# Side-chain substitutions in a minibinder against dihydrofolate reductase

This site on Secundilactobacillus dihydrofolate reductase posed a mixed chemical problem. Nonpolar side chains lay among arginines, lysines and histidines, beside a loop rich in glycine and proline. A binder had to cover the greasy surface while accommodating positive charges and exposed backbone.

Target sequence: MIFIWAEDQSHGIGYQGRLPWHLPADMAFFKKTTTGHTLLSGARTFQSYGGRPLPHRKNLVLTSQNADQFPGDVVVLPTVEAVLTYERQHPEETLYVSGGAQVFASLMPYVQTLLKTRVDGRYKVDTYMPPIDYSAFKKVSSDTVAVDEHNPVALTFERYERQD

Starting design, an 81-residue minibinder: MTDNDVLDELVEKFDAADKIGDLELAKKIFDDQFEKFKAVLKKELAEADGGADAKKITKKFLLYKNYMEFVFMEFEAMINQ

In silico complex, binder last:
């Protein structure tokens, strides 16, 4: 499975259930990367997308909430074990995990790839990315997008692969 | 026409606009679909049985409004790259 997220200089990822920033370049990266694939989130993150599957993406929700609280085309997974079983049963699918913090923490032992966007700033945040042991990973690419008309801060897109 | 039909139609029309990269068309599509969405909400609220049904309907529509806005923001981000 692959983690995809953006964090600021304090490792902040959210404020009051929303992203602390508006950064079109990161939004475009998210859409381009996840479109045509499988997207897993917690219930609150799914609700922040509007409580409905994102276009052209298969949507899974890791939650203890009852499955009847979600649209019929959402796969509700009640446990981490259910997520791992799903991944084994669907080897043809690329599984992206988009958060939140508790979902990242619970799946951290199993993640193989990190797609981290570094936001070059400090924002007001109340939610942080869980600690990552980067000694278990190798950075395999890095790409910086400079400030422009639509993006008021620089962004660095980093890819890490777990080492055996 | 249901609220899900309005959202499905939005996605279909955005897919067509994306092929030609037309942001002004996408803005028109969003505005037209949002007016349809508000009309569906008004009808559902008028037919609601009691305050609990009205709260459920309103919560669903706030979520689906967020969906329309999220999908539009993704489209806009792709065009402005």
């Amino acid at each position: 499975m692959i983690f995809i997220w953006a964090e600021d200089q304090s490792h902040g990822i959210g404020y009051q259930g929303r992203l602390p920033w508006h950064l079109p370049a990161d939004m475009a990266f998210f859409k381009k990367t996840t479109t045509g694939h499988t997207l897993l989130s917690g219930a609150r993150t799914f609700q922040s997308y509007g409580g409905r599957p994102l276009p052209h993406r298969k949507n899974l929700v890791l939650t203890s909430q009852n499955a009847d609280q979600f649209p019929g085309d959402v796969v509700v997974l009640p446990t981490v074990e259910a997520v791992l079983t799903y991944e084994r049963q669907h080897p043809e699918e690329t599984l992206y995990v988009s958060g939140g913090a508790q979902v990242f923490a619970s799946l951290m032992p199993y993640v193989q790839t990190l797609l981290k966007t570094r936001v070059d700033g400090r924002y007001k945040v109340d939610t942080y990315m869980p600690p990552i042991d980067y000694s278990a990973f190798k950075k395999v690419s890095s790409d910086t997008v400079a400030v422009d008309e639509h993006n008021p801060v620089a962004l660095t897109f980093e890819r890490y692969e777990r080492q055996d | 026409m249901t609220d899900n039909d309005v959202l499905d139609e939005l996605v279909e029309k955005f897919d067509a606009a994306d092929k030609i990269g037309d942001l002004e068309l996408a803005k028109k599509i969003f505005d037209d679909q949002f007016e349809k969405f508000k009309a569906v909400l008004k009808k559902e609220l008028a037919e609601a049985d009691g305050g609990a049904d009205a709260k459920k309907i309103t919560k669903k529509f706030l979520l689906y409004k967020n969906y329309m806005e999220f999908v539009f923001m993704e489209f806009e981000a792709m065009i402005n790259q």

The binder's first helix met the target loop at R52, P55 and H56, while its third helix ran from that loop across the target helix bearing M27 and K31. All structures and outcomes here were computed rather than measured, with each effect judged by how a structure prediction model rated one interface against another.

1. V71->W, in the third helix, scored far below the starting design. Valine had rested against target P55, and with tryptophan there the model could not place the binder reliably. The bulky indole probably did not fit so close to the loop. The start remained the working design.

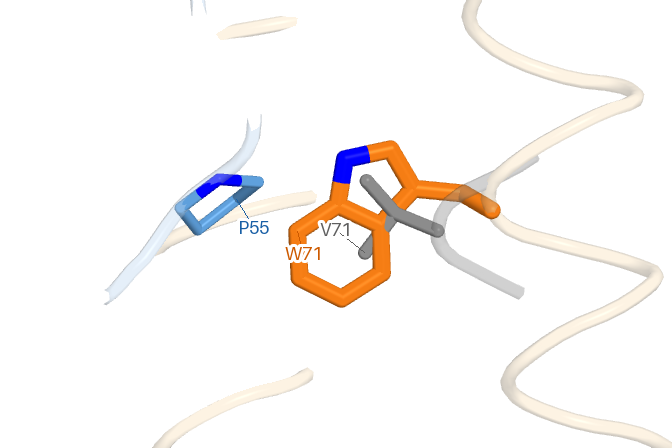
V71->W beside target P55, with the old side chain in gray, the new one in orange and target residues in blue. Here and below, any dashes link polar atoms that lie close in one sampled model; the discussion ignores those that don't recur across predictions.

2. D15->Y with N66->Q was predicted to destabilize the complex greatly. In the first helix, aspartate had hydrogen-bonded to target H56; tyrosine lay against target K31, P55 and H56 without that bond. In the third helix, glutamine only grazed the target, as asparagine had. The lost hydrogen bond may have mattered, but neither substitution was tested alone, and neither was kept.

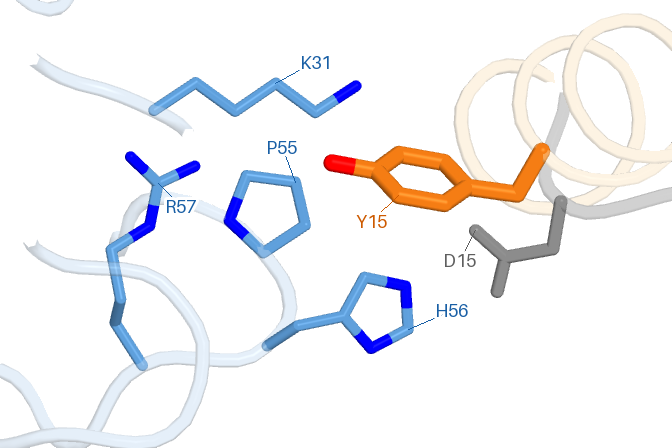
D15->Y with target K31, P55, H56 and R57.

3. Y67->H with Q81->I underperformed the working design in silico and was dropped. The third-helix tyrosine had spanned target G50, R52, L54 and P55 and hydrogen-bonded to the backbone of P53. Histidine still met G50 and R52 and bonded to the target's Y49 backbone, but gave up the rest. At the binder's C-terminus, isoleucine touched target A28 just as glutamine had, so reduced coverage of the loop seemed the likelier cause.

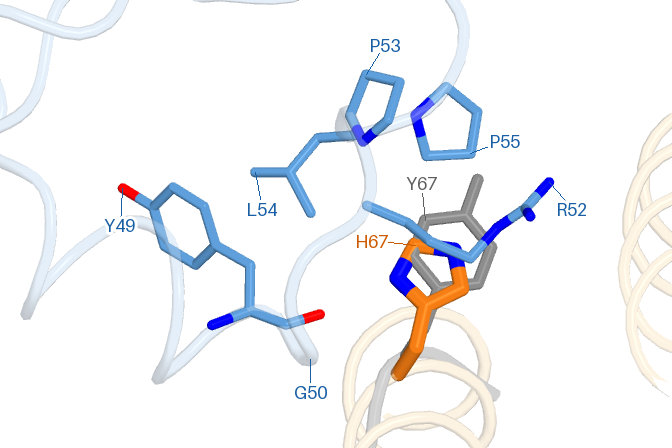
Y67->H with target Y49, G50 and R52 through P55.

4. N66->R with E74->L, both in the third helix, was predicted to diminish binding. Leucine preserved glutamate's contacts with target M27 and K31 but offered nothing in place of its salt bridge to R57. Arginine bonded to the backbone of target Q47 and lay along S48 and G50, though near the positive charge of R18. Elsewhere some contacts formed, while binder L63 lost target Q47 and binder Y67 lost target P55. The cost could not be assigned to either substitution, and the pair was set aside.

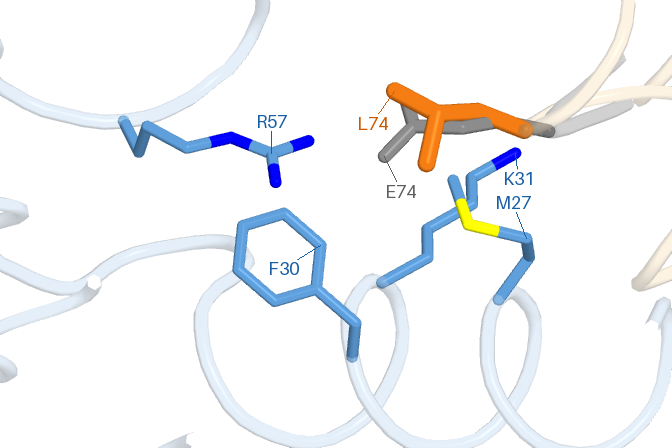
E74->L with target M27, F30, K31 and R57.

5. Y67->D alone scored far below the working design and was not kept. No dependable binding arrangement emerged, so aspartate's contacts could not be read. A short, charged side chain presumably could not replace an aromatic ring spread over the target loop, even with the positive target R52 nearby.

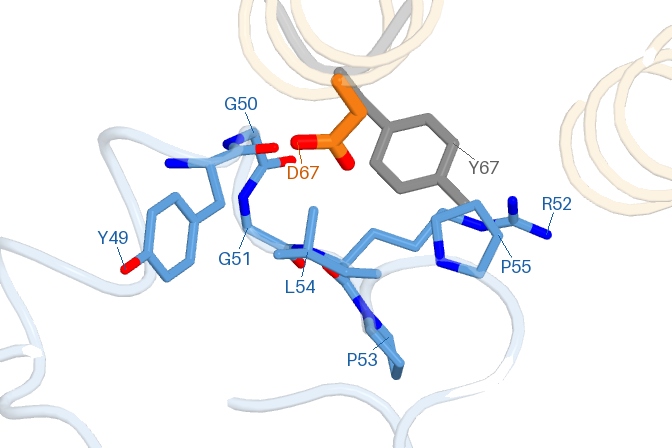
Y67->D overlaid on the working design's pose, with target Y49 through P55.

6. V11->L with L63->I underperformed by a wide margin in silico and was discarded. In the first helix, V11 had touched target P55; in the third, L63 had covered target Q47 and G50. The variant's placement was too uncertain to show new contacts. Both substitutions preserved nonpolar character, which suggested that size or branching mattered at one or both positions.

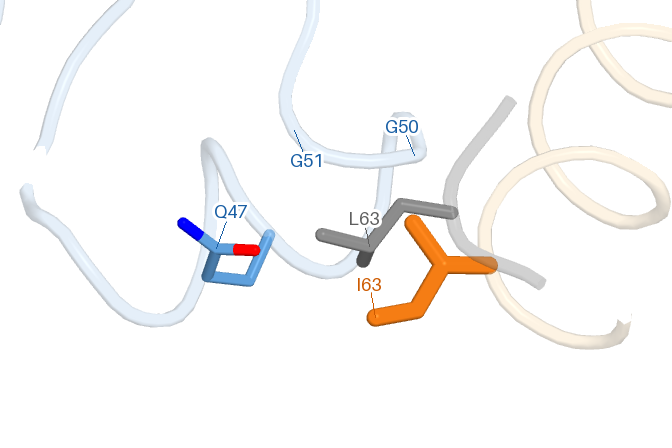
L63->I with target Q47, G50 and G51.

7. L63->T with M78->W was predicted to diminish binding sharply. The smaller threonine retained target G50 but lost Q47. Farther along the third helix, methionine had contacted target A28 and K31, whereas tryptophan met K31 and K32. Binder D18 gained a salt bridge to target K31, but binder V11 and Y67 both lost target P55, and binder E74 lost target M27. The pair may have shifted how the helices sat, and it was not retained.

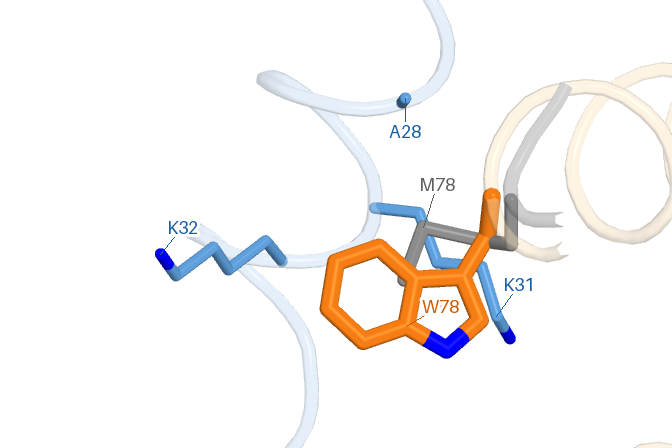
M78->W with target A28, K31 and K32.

8. N80->L, at the end of the third helix, scored above the working design. Asparagine had contacted target H150; leucine kept that contact and also reached P24, whose nonpolar ring plausibly suited a hydrocarbon better than an amide. In addition, binder M73 settled against target H22, and binder Q81 hydrogen-bonded to target K32. This variant became the working design.

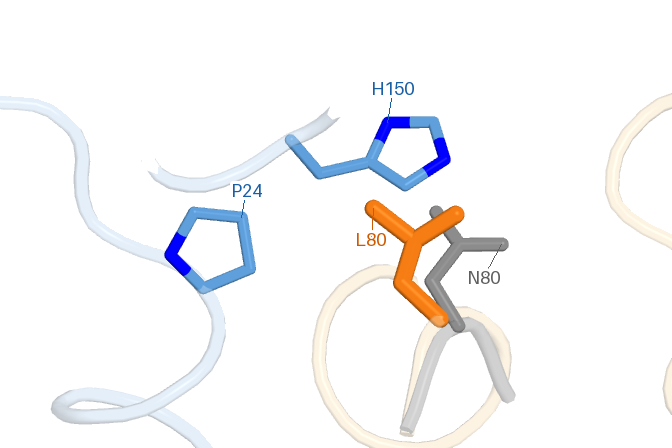
N80->L with target P24 and H150.

9. N66->R with A77->G was predicted to stabilize the complex. In the working design, N66 had hydrogen-bonded to target R18, and arginine instead brought a like charge close to it. The third-helix alanine had nestled against target P24, M27 and A28, whereas glycine only brushed P24 and A28. Binder E74 also lost target M27. These contacts did not explain the gain, but both substitutions were carried forward.

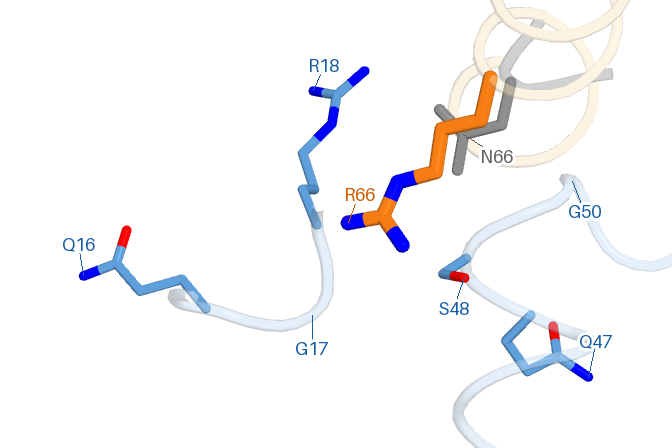
N66->R with target Q16, G17, R18, Q47, S48 and G50.

10. F70->R with L80->R scored far below the working design, and neither was adopted. From the middle of the third helix, phenylalanine had occupied a patch formed by target M27, F30, Y49 and L54. Arginine lost L54 and put a charge into those largely nonpolar surroundings, a likely penalty. Binder R80 kept target P24 and H150 and added a hydrogen bond to the latter, although its own effect could not be separated.

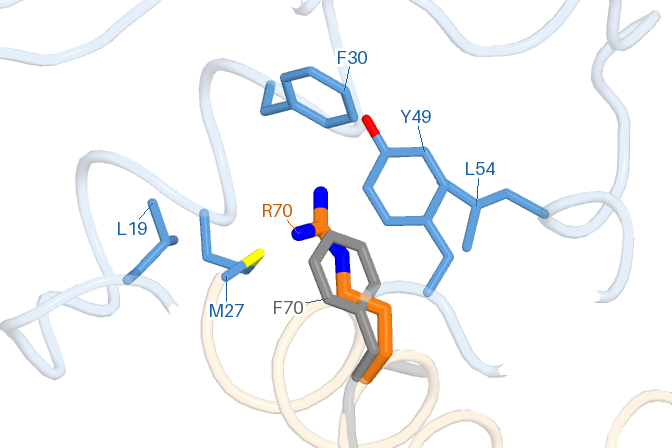
F70->R with target L19, M27, F30, Y49 and L54.

11. F75->V, in the third helix, left predicted binding about the same. Phenylalanine had made no consistent contact, and valine only skimmed target K31, as might be expected at the interface's edge. Contacts gained and lost elsewhere brought no clear net change, and the working design kept F75.

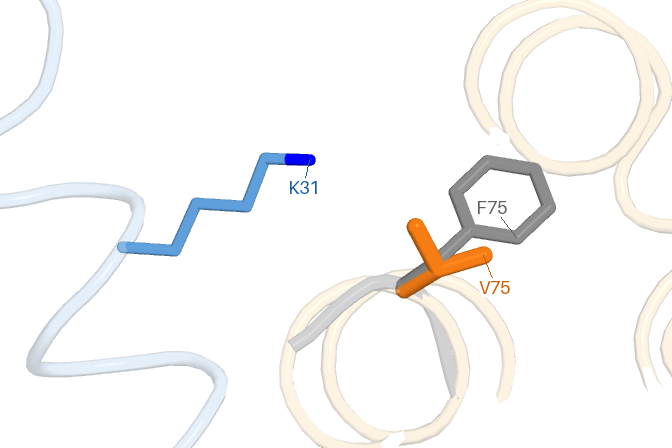
F75->V beside target K31.

12. Y67->W scored about level with the working design. Tryptophan maintained tyrosine's contacts with target G50, R52 and P55, added Y49, and hydrogen-bonded to the backbone of R52 and P53. Another large aromatic ring apparently covered the loop adequately, though the added contacts brought no evident advantage. Tyrosine stayed.

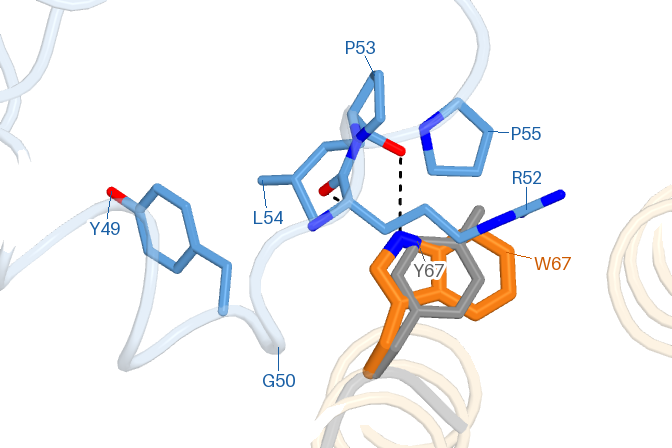
Y67->W with target Y49, G50 and R52 through P55.

13. D3->F with D18->E, both in the first helix, outperformed the working design in silico. Position 3 made no lasting contact before or after. D18 had also lacked a steady partner in the working design, but the longer glutamate formed a salt bridge with target K31. Binder Y67 bonded to the target's P53 backbone, and binder F75 and Q81 met target K31 and A28, respectively. The salt bridge was a plausible contributor, though its effect was not isolated. Both substitutions entered the working design.

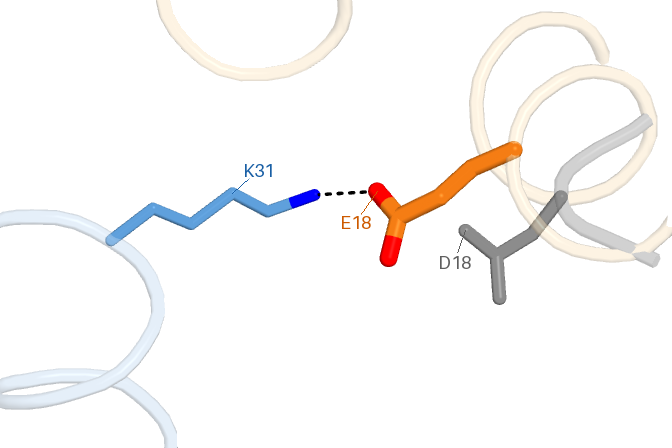
D18->E beside target K31.

14. N4->Q with M73->Y was predicted to destabilize the complex and was left out. In the first helix, glutamine preserved the hydrogen bond to target R52. In the third, tyrosine kept methionine's contacts with target H22 and M27, extended to L23 and P24, and bonded to the L23 backbone. However, binder Y67 lost its hydrogen bond to target R52, and binder F75 lost target K31. Local gains may have come at the expense of fit elsewhere.

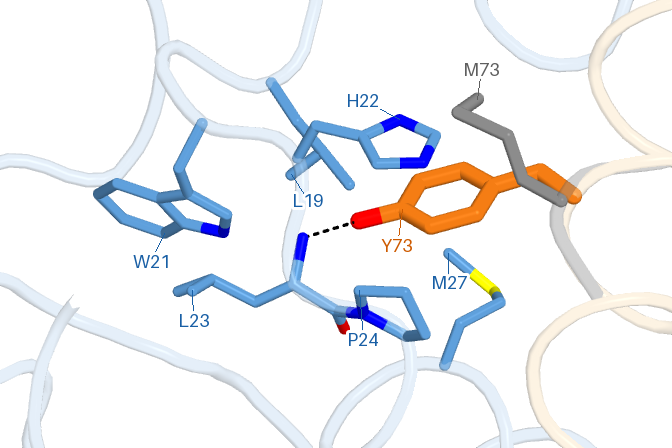
M73->Y with target L19, W21 through P24, and M27.

15. E74->M performed about as well as the working design in silico. Glutamate had touched target F30 and K31 and formed a salt bridge with R57. Methionine gave up the charge pairing but lay against all of these as well as target M27, L54 and P55. Broader nonpolar contact may have compensated in a way that leucine's had not in variant 4. E74 was retained.

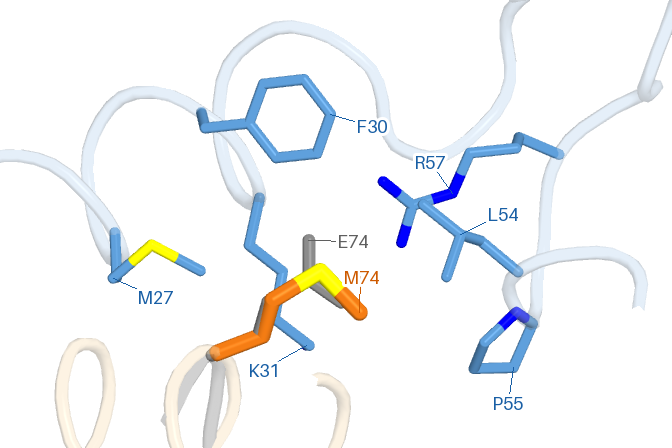
E74->M with target M27, F30, K31, L54, P55 and R57.

The best design overall was variant 13, which carried D3->F, D18->E, N66->R, A77->G and N80->L. It scored far above the start, and its interface was predicted with confidence.

Final sequence: MTFNDVLDELVEKFDAAEKIGDLELAKKIFDDQFEKFKAVLKKELAEADGGADAKKITKKFLLYKRYMEFVFMEFEGMILQ

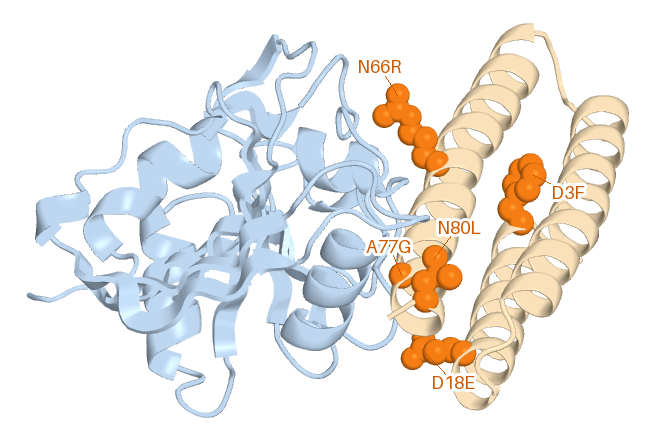
The final complex, with the target in pale blue, the binder in pale orange and side chains that differ from the start as orange spheres.

For this target, the predictions favored a closely fitted nonpolar center on the binder's third helix: tyrosine or tryptophan at 67 over the target loop, a compact valine at 71 against target P55, and leucine at 80 against target P24 and H150. Paired substitutions suggested, less firmly, keeping binder F70 in its nonpolar patch and preserving the shapes of binder V11, L63 and M78.

Around that center, the favored design gave the target's basic residues polar or acidic partners. Binder N4 and D8 engaged target R52, binder D15 met target H56, and binder E18 and E69 paired with target K31 and R18, respectively. Binder position 74 accepted either glutamate or methionine beside target R57. Binder R66 and G77 were favored as a pair, for unclear reasons.

The predictions argued most directly against great bulk at binder position 71 and a short, charged residue at 67, and more tentatively against a charge at 70 or larger aromatic residues at 15, 73 and 78. They did not consistently reward extra contacts, particularly when the binder's hold on the target loop from R52 to H56 was disturbed.